Reading side-chain changes in a minibinder against fumarate hydratase

How does a helical protein grip a surface that mixes greasy side chains, exposed backbone and flexible charges? Nonpolar groups need to be covered, while polar groups that give up water need new partners. That is the problem at this site on fumarate hydratase from Pyrodictium sp., approached here with an 80-residue minibinder. Every structure and binding outcome below comes from computation, not measurement.

Target sequence: MRVETPVDRLDLRAGDIVYLDNIVFTARDRTLRMILEQGAPLELRGLAMYHCGPLIVSVGGGWRVLSAGPTTSVRFARETVEVVCRYGVKLVVGKGGLAGWGERLAECGAAYLVFPGGAGSLAAEKIAGVVKVFWLDVLGPTEALWVFRVRDFGPLIVAVGTDGSCLRPSLC

Starting binder: ANIEDEMERKVIRVMERYKKALEKGDDGDDTDELLDEAEEVKEELERLLETSDDEEIQEMLETWVEFMEAMMDRLRRLRA

Co-folded model of the target and the binder:
């Protein structure tokens, strides 16, 4: 299944395979805390949250993404749910499980997807460019909110479907 | 390419074939072939787990084993 963000209605079931097009934004624990404390710096409704601290270098007047593998999602699963439900995020992409928080995501109409791209260079190949960055000077490059343009970003496997289905207990 | 990159590519290949299998439905011989490939990849991942002493790599390999098992379970249901 191909999903172009922002997406209005999303119907995914555990075990579905997804590729993302258009927009994803990055978030880790400090990113999520900043969103909860200061508000979202852009419209998040219908977007995909990518649990990622990318390695990015400044090149001339732009950015080059060297590495963009997922980070371990369980570390900030609760904050993720709060942002998703408050701001209407539709997809969360990460690594590992959510310590049981996945059901709450599904209740807000979102899905949790796992990206097997542990070597960050393969994920970076699916990033066509950087659209924008927020909080770079405050949070630093690993924790800043990066907005990526993506094409064929995946494969992603649905661990928690929008229907509340669970692929395996360890991932939910 | 290091061994982690090579294994990642094999995992992704199985995932892409699995996606096609779900879209087509049960196609007997193709599904059996994919189950065999998934099992081979799973066994290779399990061998790497036995020799890895890096926690982050171990977590990654364990996750990939879980992917293989989940996809194999679903493919077996298609065959039933």
């Amino acid at each position: 299944m191909r999903v172009e963000t922002p997406v209005d209605r999303l119907d995914l079931r555990a075990g579905d395979i997804v590729y993302l097009d258009n927009i994803v934004f990055t978030a880790r624990d400090r990113t999520l805390r900043m969103i909860l404390e200061q508000g979202a710096p852009l419209e998040l409704r219908g977007l995909a949250m990518y649990h990622c601290g990318p390695l990015i270098v400044s090149v001339g007047g732009g950015w080059r993404v060297l590495s963009a593998g997922p980070t371990t999602s369980v570390r900030f699963a609760r904050e993720t749910v709060e942002v998703v439900c408050r701001y209407g995020v539709k997809l969360v992409v990460g690594k590992g499980g959510l310590a049981g928080w996945g059901e709450r995501l599904a209740e807000c109409g979102a899905a949790y997807l796992v990206f097997p791209g542990g070597a960050g260079s393969l994920a970076a190949e699916k990033i066509a460019g950087v659209v924008k960055v927020f909080w770079l000077d405050v949070l630093g490059p690993t924790e800043a909110l990066w907005v990526f343009r993506v094409r064929d970003f995946g494969p992603l496997i649905v661990a928690v479907g929008t229907d509340g289905s669970c692929l395996r207990p360890s991932l939910c | 390419a290091n061994i982690e990159d090579e294994m990642e590519r094999k995992v992704i290949r199985v995932m892409e074939r699995y996606k096609k299998a779900l879209e087509k439905g049960d196609d007997g011989d193709d599904t059996d072939e994919l189950l065999d490939e998934a099992e081979e990849v799973k066994e290779e991942l399990e061998r790497l787990l036995e020799t890895s002493d890096d926690e982050e790599i171990q977590e990654m390999l364990e996750t990939w084993v879980e992917f293989m098992e989940a996809m194999m379970d679903r493919l077996r249901r298609l065959r039933a």

The binder's first and third helices face the target, lying over its loop from P116 to A119 and nearby strands. All changes are in the binder, and each mutant is made from, and compared with, the best design so far.

1. Is E8M/E16W/D73E worth synthesizing for tighter binding? No, it is predicted to bind worse, and no reliable pose emerges. Originally, binder E8 hydrogen-bonds to the backbone of target G118 and A119, E16 to target Y19, and D73 pairs with target R168. Methionine cannot reproduce a carboxylate's backbone bonds, a plausible cost, though any of the changes could be responsible.

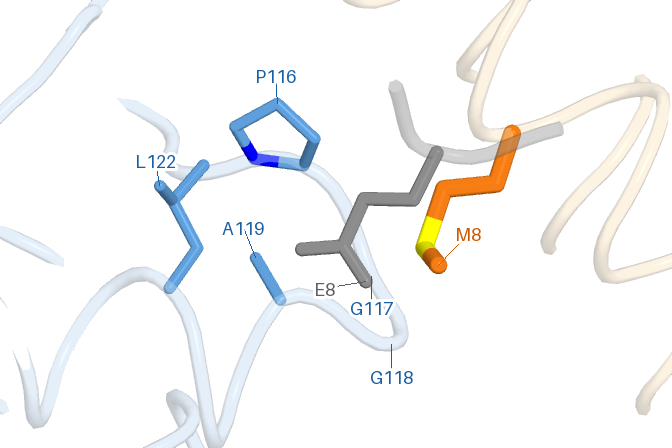
E8M beside target P116 to A119 and L122, with the old side chain gray, the new one orange and target residues blue. Each close-up shows one of several predicted models, with close polar atoms joined by dashes; a bond that most other predictions lack is treated as absent in the text.

2. What happens to binding with E56M/E66K? It is predicted to go down, with the binder's placement uncertain. Binder E56 only grazes target K95, while E66 hydrogen-bonds to target S170. Lysine at 66 would bring positive charge near target R168, so repulsion is a possible cause.

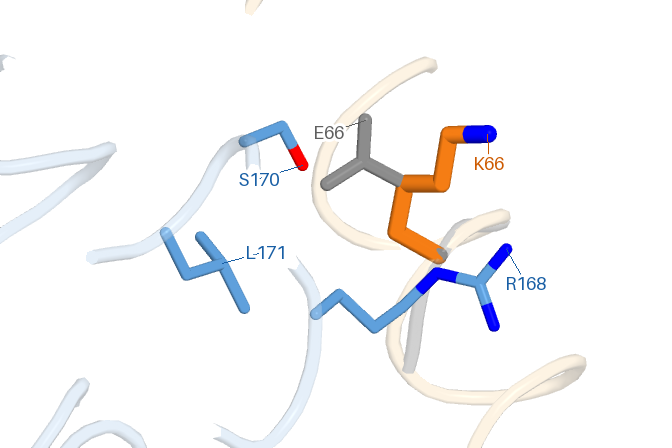
E66K, overlaid on the earlier pose, near target R168, S170 and L171.

3. Does D5L/K19F/M60L leave binding unchanged? No, predicted binding falls. In the starting binder, D5 brushes target A119, K19 rests on target I17 and Y19, and M60 lies against target G118. The mutant is greasier, but it has no trustworthy pose to show which change hurts.

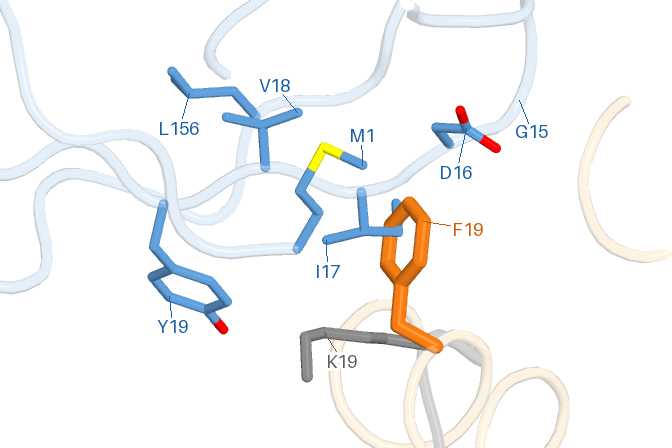
K19F, overlaid on the earlier pose, near target M1, I17 and Y19.

4. Could K19A/F67A/A70L boost affinity? No, it is expected to reduce it, and the modelled pose is unreliable. Binder F67 covers target V114, P116 and I157, with A70 against target L167 and R168. Alanine at 67 may leave that nonpolar patch uncovered, and leucine at 70 may crowd its neighbors. The K19 side chain is trimmed too, so the blame cannot be assigned.

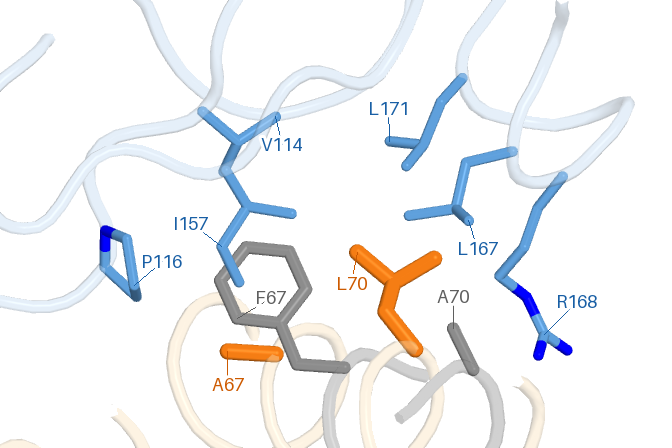
F67A and A70L among target V114, P116, I157, L167 and R168.

5. Which direction does binding move with F67I? Sharply upward in the prediction, making this the best design so far. Isoleucine keeps the contacts with target V114 and I157 but leaves P116. Elsewhere, binder E56 gains a salt bridge to target K95, E59 meets target T72, and T63 hydrogen-bonds to the backbone of target G96. A smaller, still nonpolar side chain may let the third helix settle more snugly.

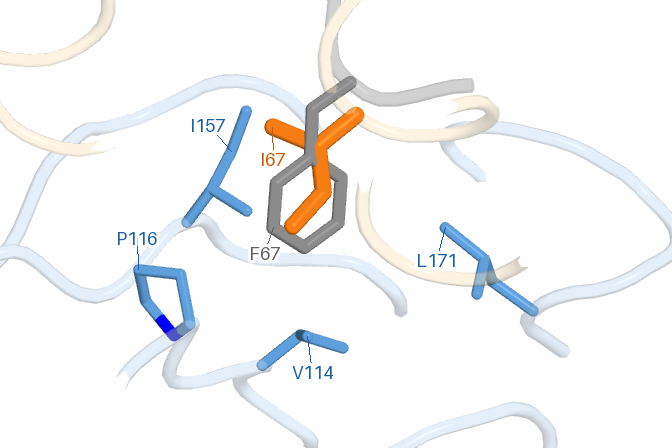
F67I beside target V114, P116, I157 and L171.

6. Up, down or flat: how does E8D/A70T affect binding? Down, by prediction. The shorter D8 trades contact with target G117 for A119 and adds a backbone bond to G118. Binder T70 keeps alanine's contacts and hydrogen-bonds to target R168. However, binder Y18 loses its bond to target G15, and E59 lets go of target T72. New local bonds may come at the expense of the wider fit.

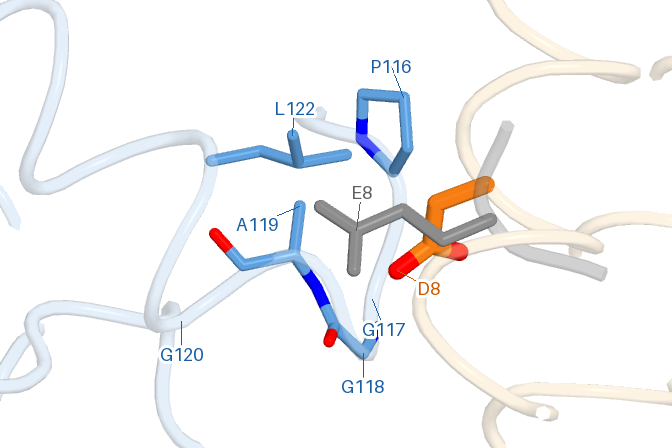
E8D against the target stretch from P116 to G120 and L122.

7. Is M60D/T63N worth making for a tighter grip? Yes, it is predicted to bind better, and both changes are carried forward. Binder D60 still touches target G118 and now pairs with K95, which binder E56 releases. N63 keeps threonine's bond to the backbone of target G96, adds one to F115 and leans on K95. An amide can both donate and accept hydrogen bonds, which suits exposed backbone, but the two changes share the credit.

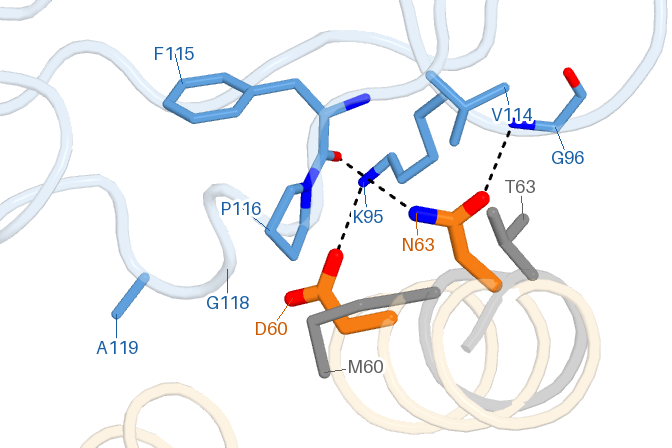
T63N and M60D near target K95, G96, F115 and G118.

8. What does E4K do to binding? Predicted binding stays put, and the change is not kept. Binder position 4 swaps contact with target A119 for a hydrogen bond to the backbone of G118, while binder E8 regains its bond to A119. Tolerating a charge reversal suggests that this position contributes little.

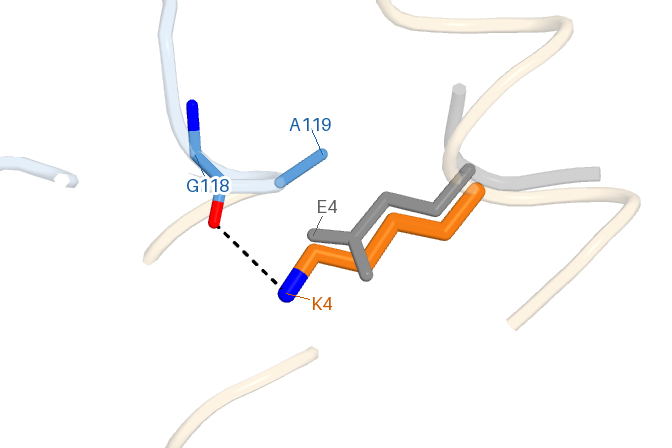
E4K beside target G118 and A119.

9. Does E4K/Y18R/N63S leave binding where it was? No, predicted binding drops steeply. Binder R18 keeps tyrosine's bond to the backbone of target G15 but no longer rests on I17. S63 still touches target K95 yet loses the bonds to G96 and F115, perhaps because serine is too short. Since E4K alone is neutral, suspicion falls on the other two changes.

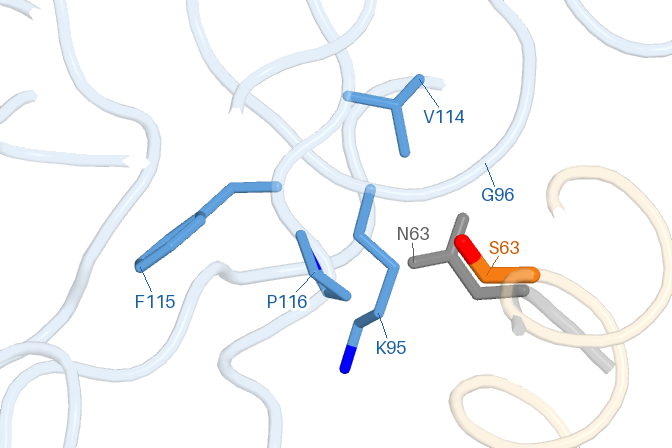
N63S near target K95, G96 and F115.

10. Could E66S/D73E strengthen binding? No, it is expected to stay level, so neither change is kept. Serine at 66 gives up glutamate's salt bridge to target R168 and hydrogen bond to S170, retaining contact with L171. Binder E73 pairs with R168 just as aspartate does. With binder E69 also nearby, that arginine may have partners to spare.

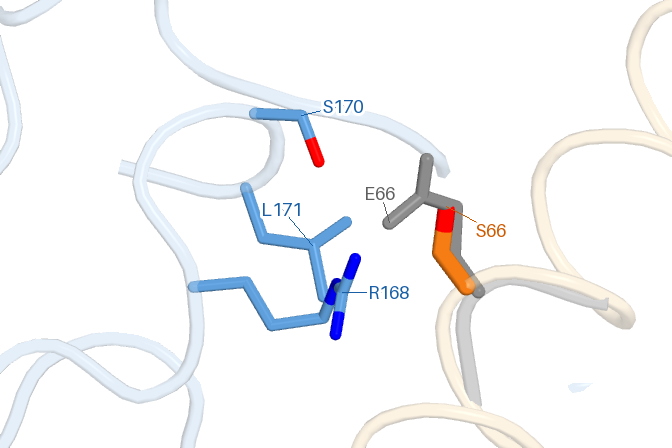
E66S near target R168, S170 and L171.

11. Which way does binding move with L22M/E59G/M71E? Far downward in the prediction, with no dependable pose. Beforehand, binder E59 hydrogen-bonds to target T72, while L22 and M71 only skim target G15 and I157, respectively. Glycine can loosen a helix, and a charge replacing methionine might disturb the binder's own packing, but these remain guesses.

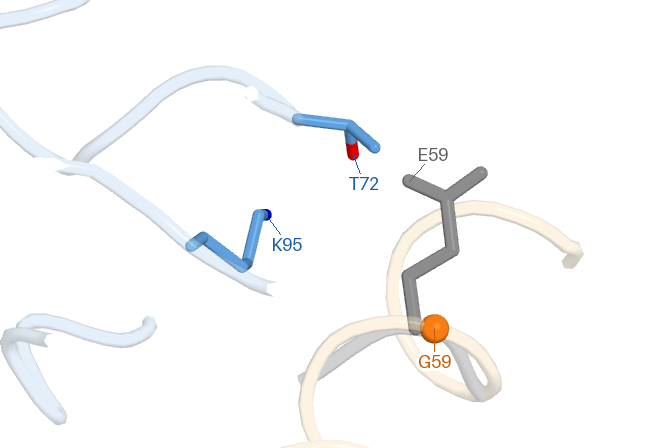
E59G, overlaid on the earlier pose, near target T72 and K95.

12. Up, down or flat for K19L/E66S? Down, by a large predicted margin, and the binder has no convincing placement. Binder K19 normally lies on target I17 and Y19, and E66 engages target R168, S170 and L171. Because E66S is tolerated alongside D73E, leucine at 19 is the likelier problem. Its branched shape may fit poorly, though it is never tested alone.

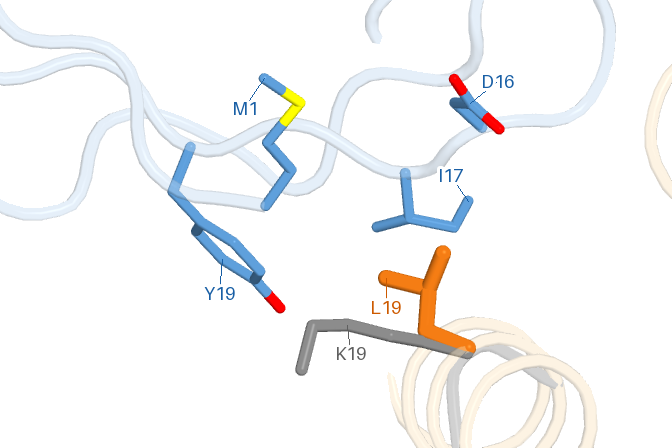
K19L, overlaid on the earlier pose, near target M1, I17 and Y19.

13. Would W64L/M68T/E69L be worth synthesizing for tighter binding? Yes, predicted binding improves, and this becomes the best design so far. Binder L64 stays on target P116, giving up tryptophan's backbone bond there and its contact with G118. L69 lies against target R168 in place of a salt bridge, and position 68 makes no lasting contact before or after. Binder R9 now pairs with target E125, and M15 reaches target L156. Less bulk at 64 may improve the seating, but no change is isolated.

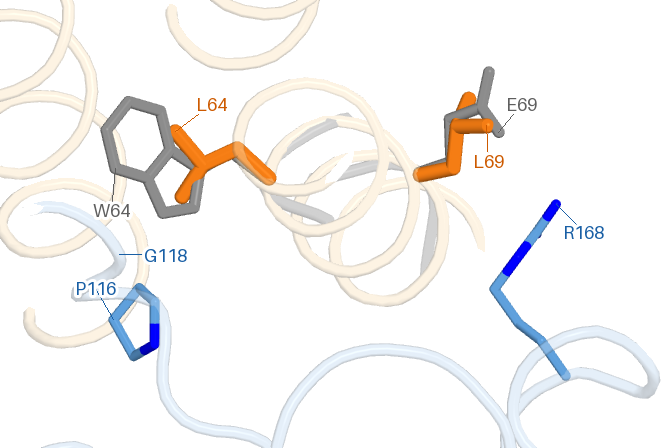
W64L and E69L beside target P116, G118 and R168.

14. What becomes of binding with A70I? It is predicted to fall a long way. Isoleucine touches the same target residues as alanine, L167 and R168, but binder M15 loses target L156, while Y18 and N63 lose their backbone bonds to target G15 and G96. The extra bulk probably props the binder away, which would also fit the setbacks in mutants carrying leucine or threonine here.

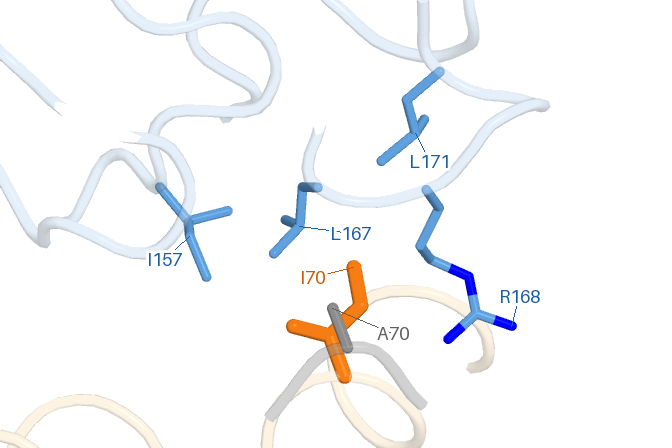
A70I among target I157, L167, R168 and L171.

15. Does E56Q/R77Q leave binding unchanged? Yes, essentially so in the prediction, and neither change is adopted. Neither original side chain holds the target steadily at this stage, and of the replacements only Q56 grazes target K95. With binder D60 serving that lysine, the charge at 56 appears dispensable.

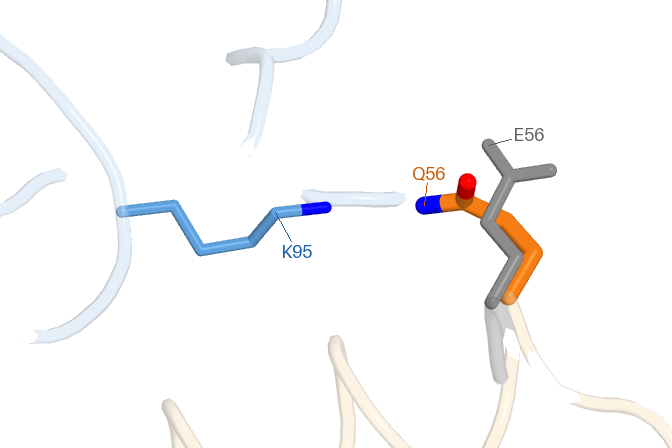
E56Q near target K95.

16. Could N63L/I67Q/L69D raise affinity? No, it is expected to lower it greatly. Leucine at 63 cannot keep asparagine's bonds to the backbone of target G96 and F115. Binder Q67 bonds to F115 and stays on I157 but abandons V114 and P116, while D69 forms a salt bridge with target R168. Putting grease against polar backbone and an amide on the nonpolar patch probably outweighs that new pairing.

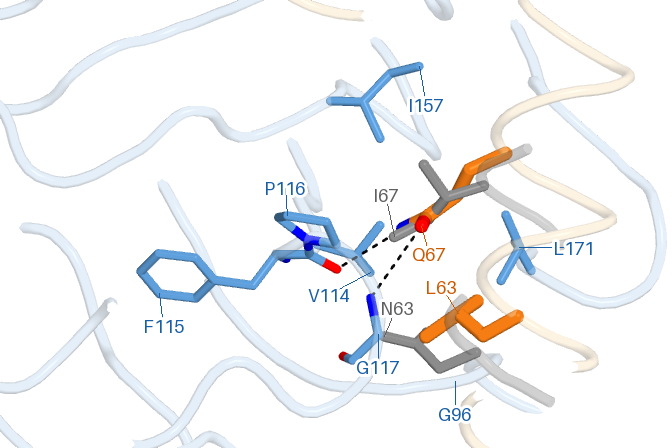
I67Q and N63L among target G96, V114, F115, P116 and I157.

17. In which direction does I12V/K19G/E59S move binding? Nowhere; the prediction stays flat, and the changes are set aside. Binder V12 keeps isoleucine's contacts with target P116 and P155. G19 scarcely reaches target I17, which binder M15 now touches, and S59 loses glutamate's links to target T72 and R75. Thus the earlier setbacks involving 19 and 59 need not reflect the loss of their original contacts.

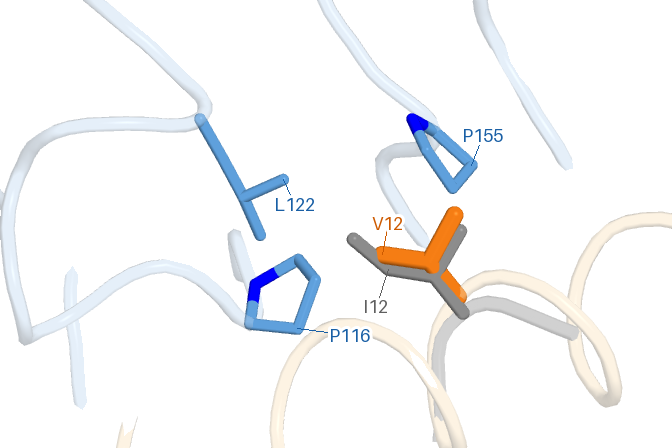
I12V beside target P116, L122 and P155.

18. Is binding up, down or flat with E4Q/E56Q? Flat, as predicted, so neither change is kept. Binder Q4 rests on target A119 as glutamate does, and Q56, where glutamate has no steady partner, just brushes target K95. Both positions again seem peripheral.

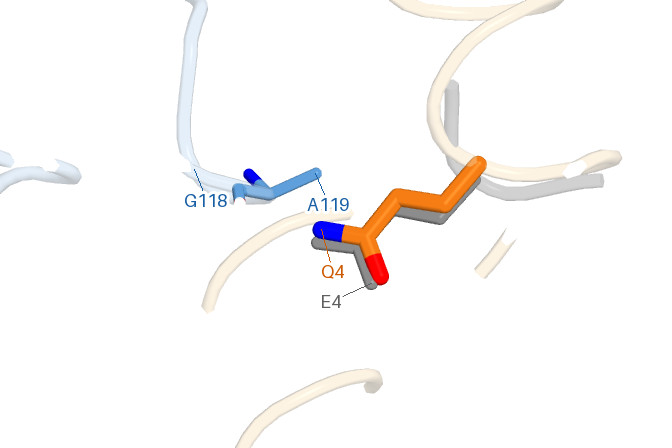
E4Q beside target G118 and A119.

The best design overall is mutant 13, carrying M60D/T63N/W64L/I67I's predecessor change, F67I, together with M68T/E69L. It is predicted to bind far better than the starting binder, with a confidently modelled interface.

Final binder: ANIEDEMERKVIRVMERYKKALEKGDDGDDTDELLDEAEEVKEELERLLETSDDEEIQEDLENLVEITLAMMDRLRRLRA

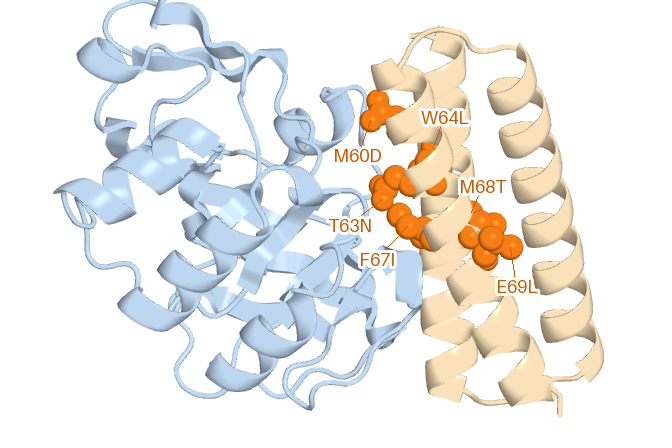
The final complex, with the target pale blue, the binder pale orange and side chains that differ from the start as orange spheres.

What does this target want? The predictions favor moderately sized nonpolar side chains over target V114, P116, P155 and I157, supplied by binder I12 (or valine), M15, L64 and I67. The clearest single lessons are isoleucine over phenylalanine at 67 and a small alanine at 70, against target L167 and R168.

Around that patch, the favored designs satisfy target backbone: binder E8 bonds to G118 and A119, N63 to G96 and F115, and Y18 to G15. They also pair binder D60 with target K95, R9 with target E125, and D73 with target R168, although not every salt bridge matters. Binder positions 4, 56 and 77 look permissive, and 59 and 66 can accept serine in some combinations.

The predictions argue most directly against bulk at 70. On evidence from combined changes only, they also disfavor losing the amide at 63, alanine or glutamine at 67, lysine at 66, and leucine or phenylalanine at 19.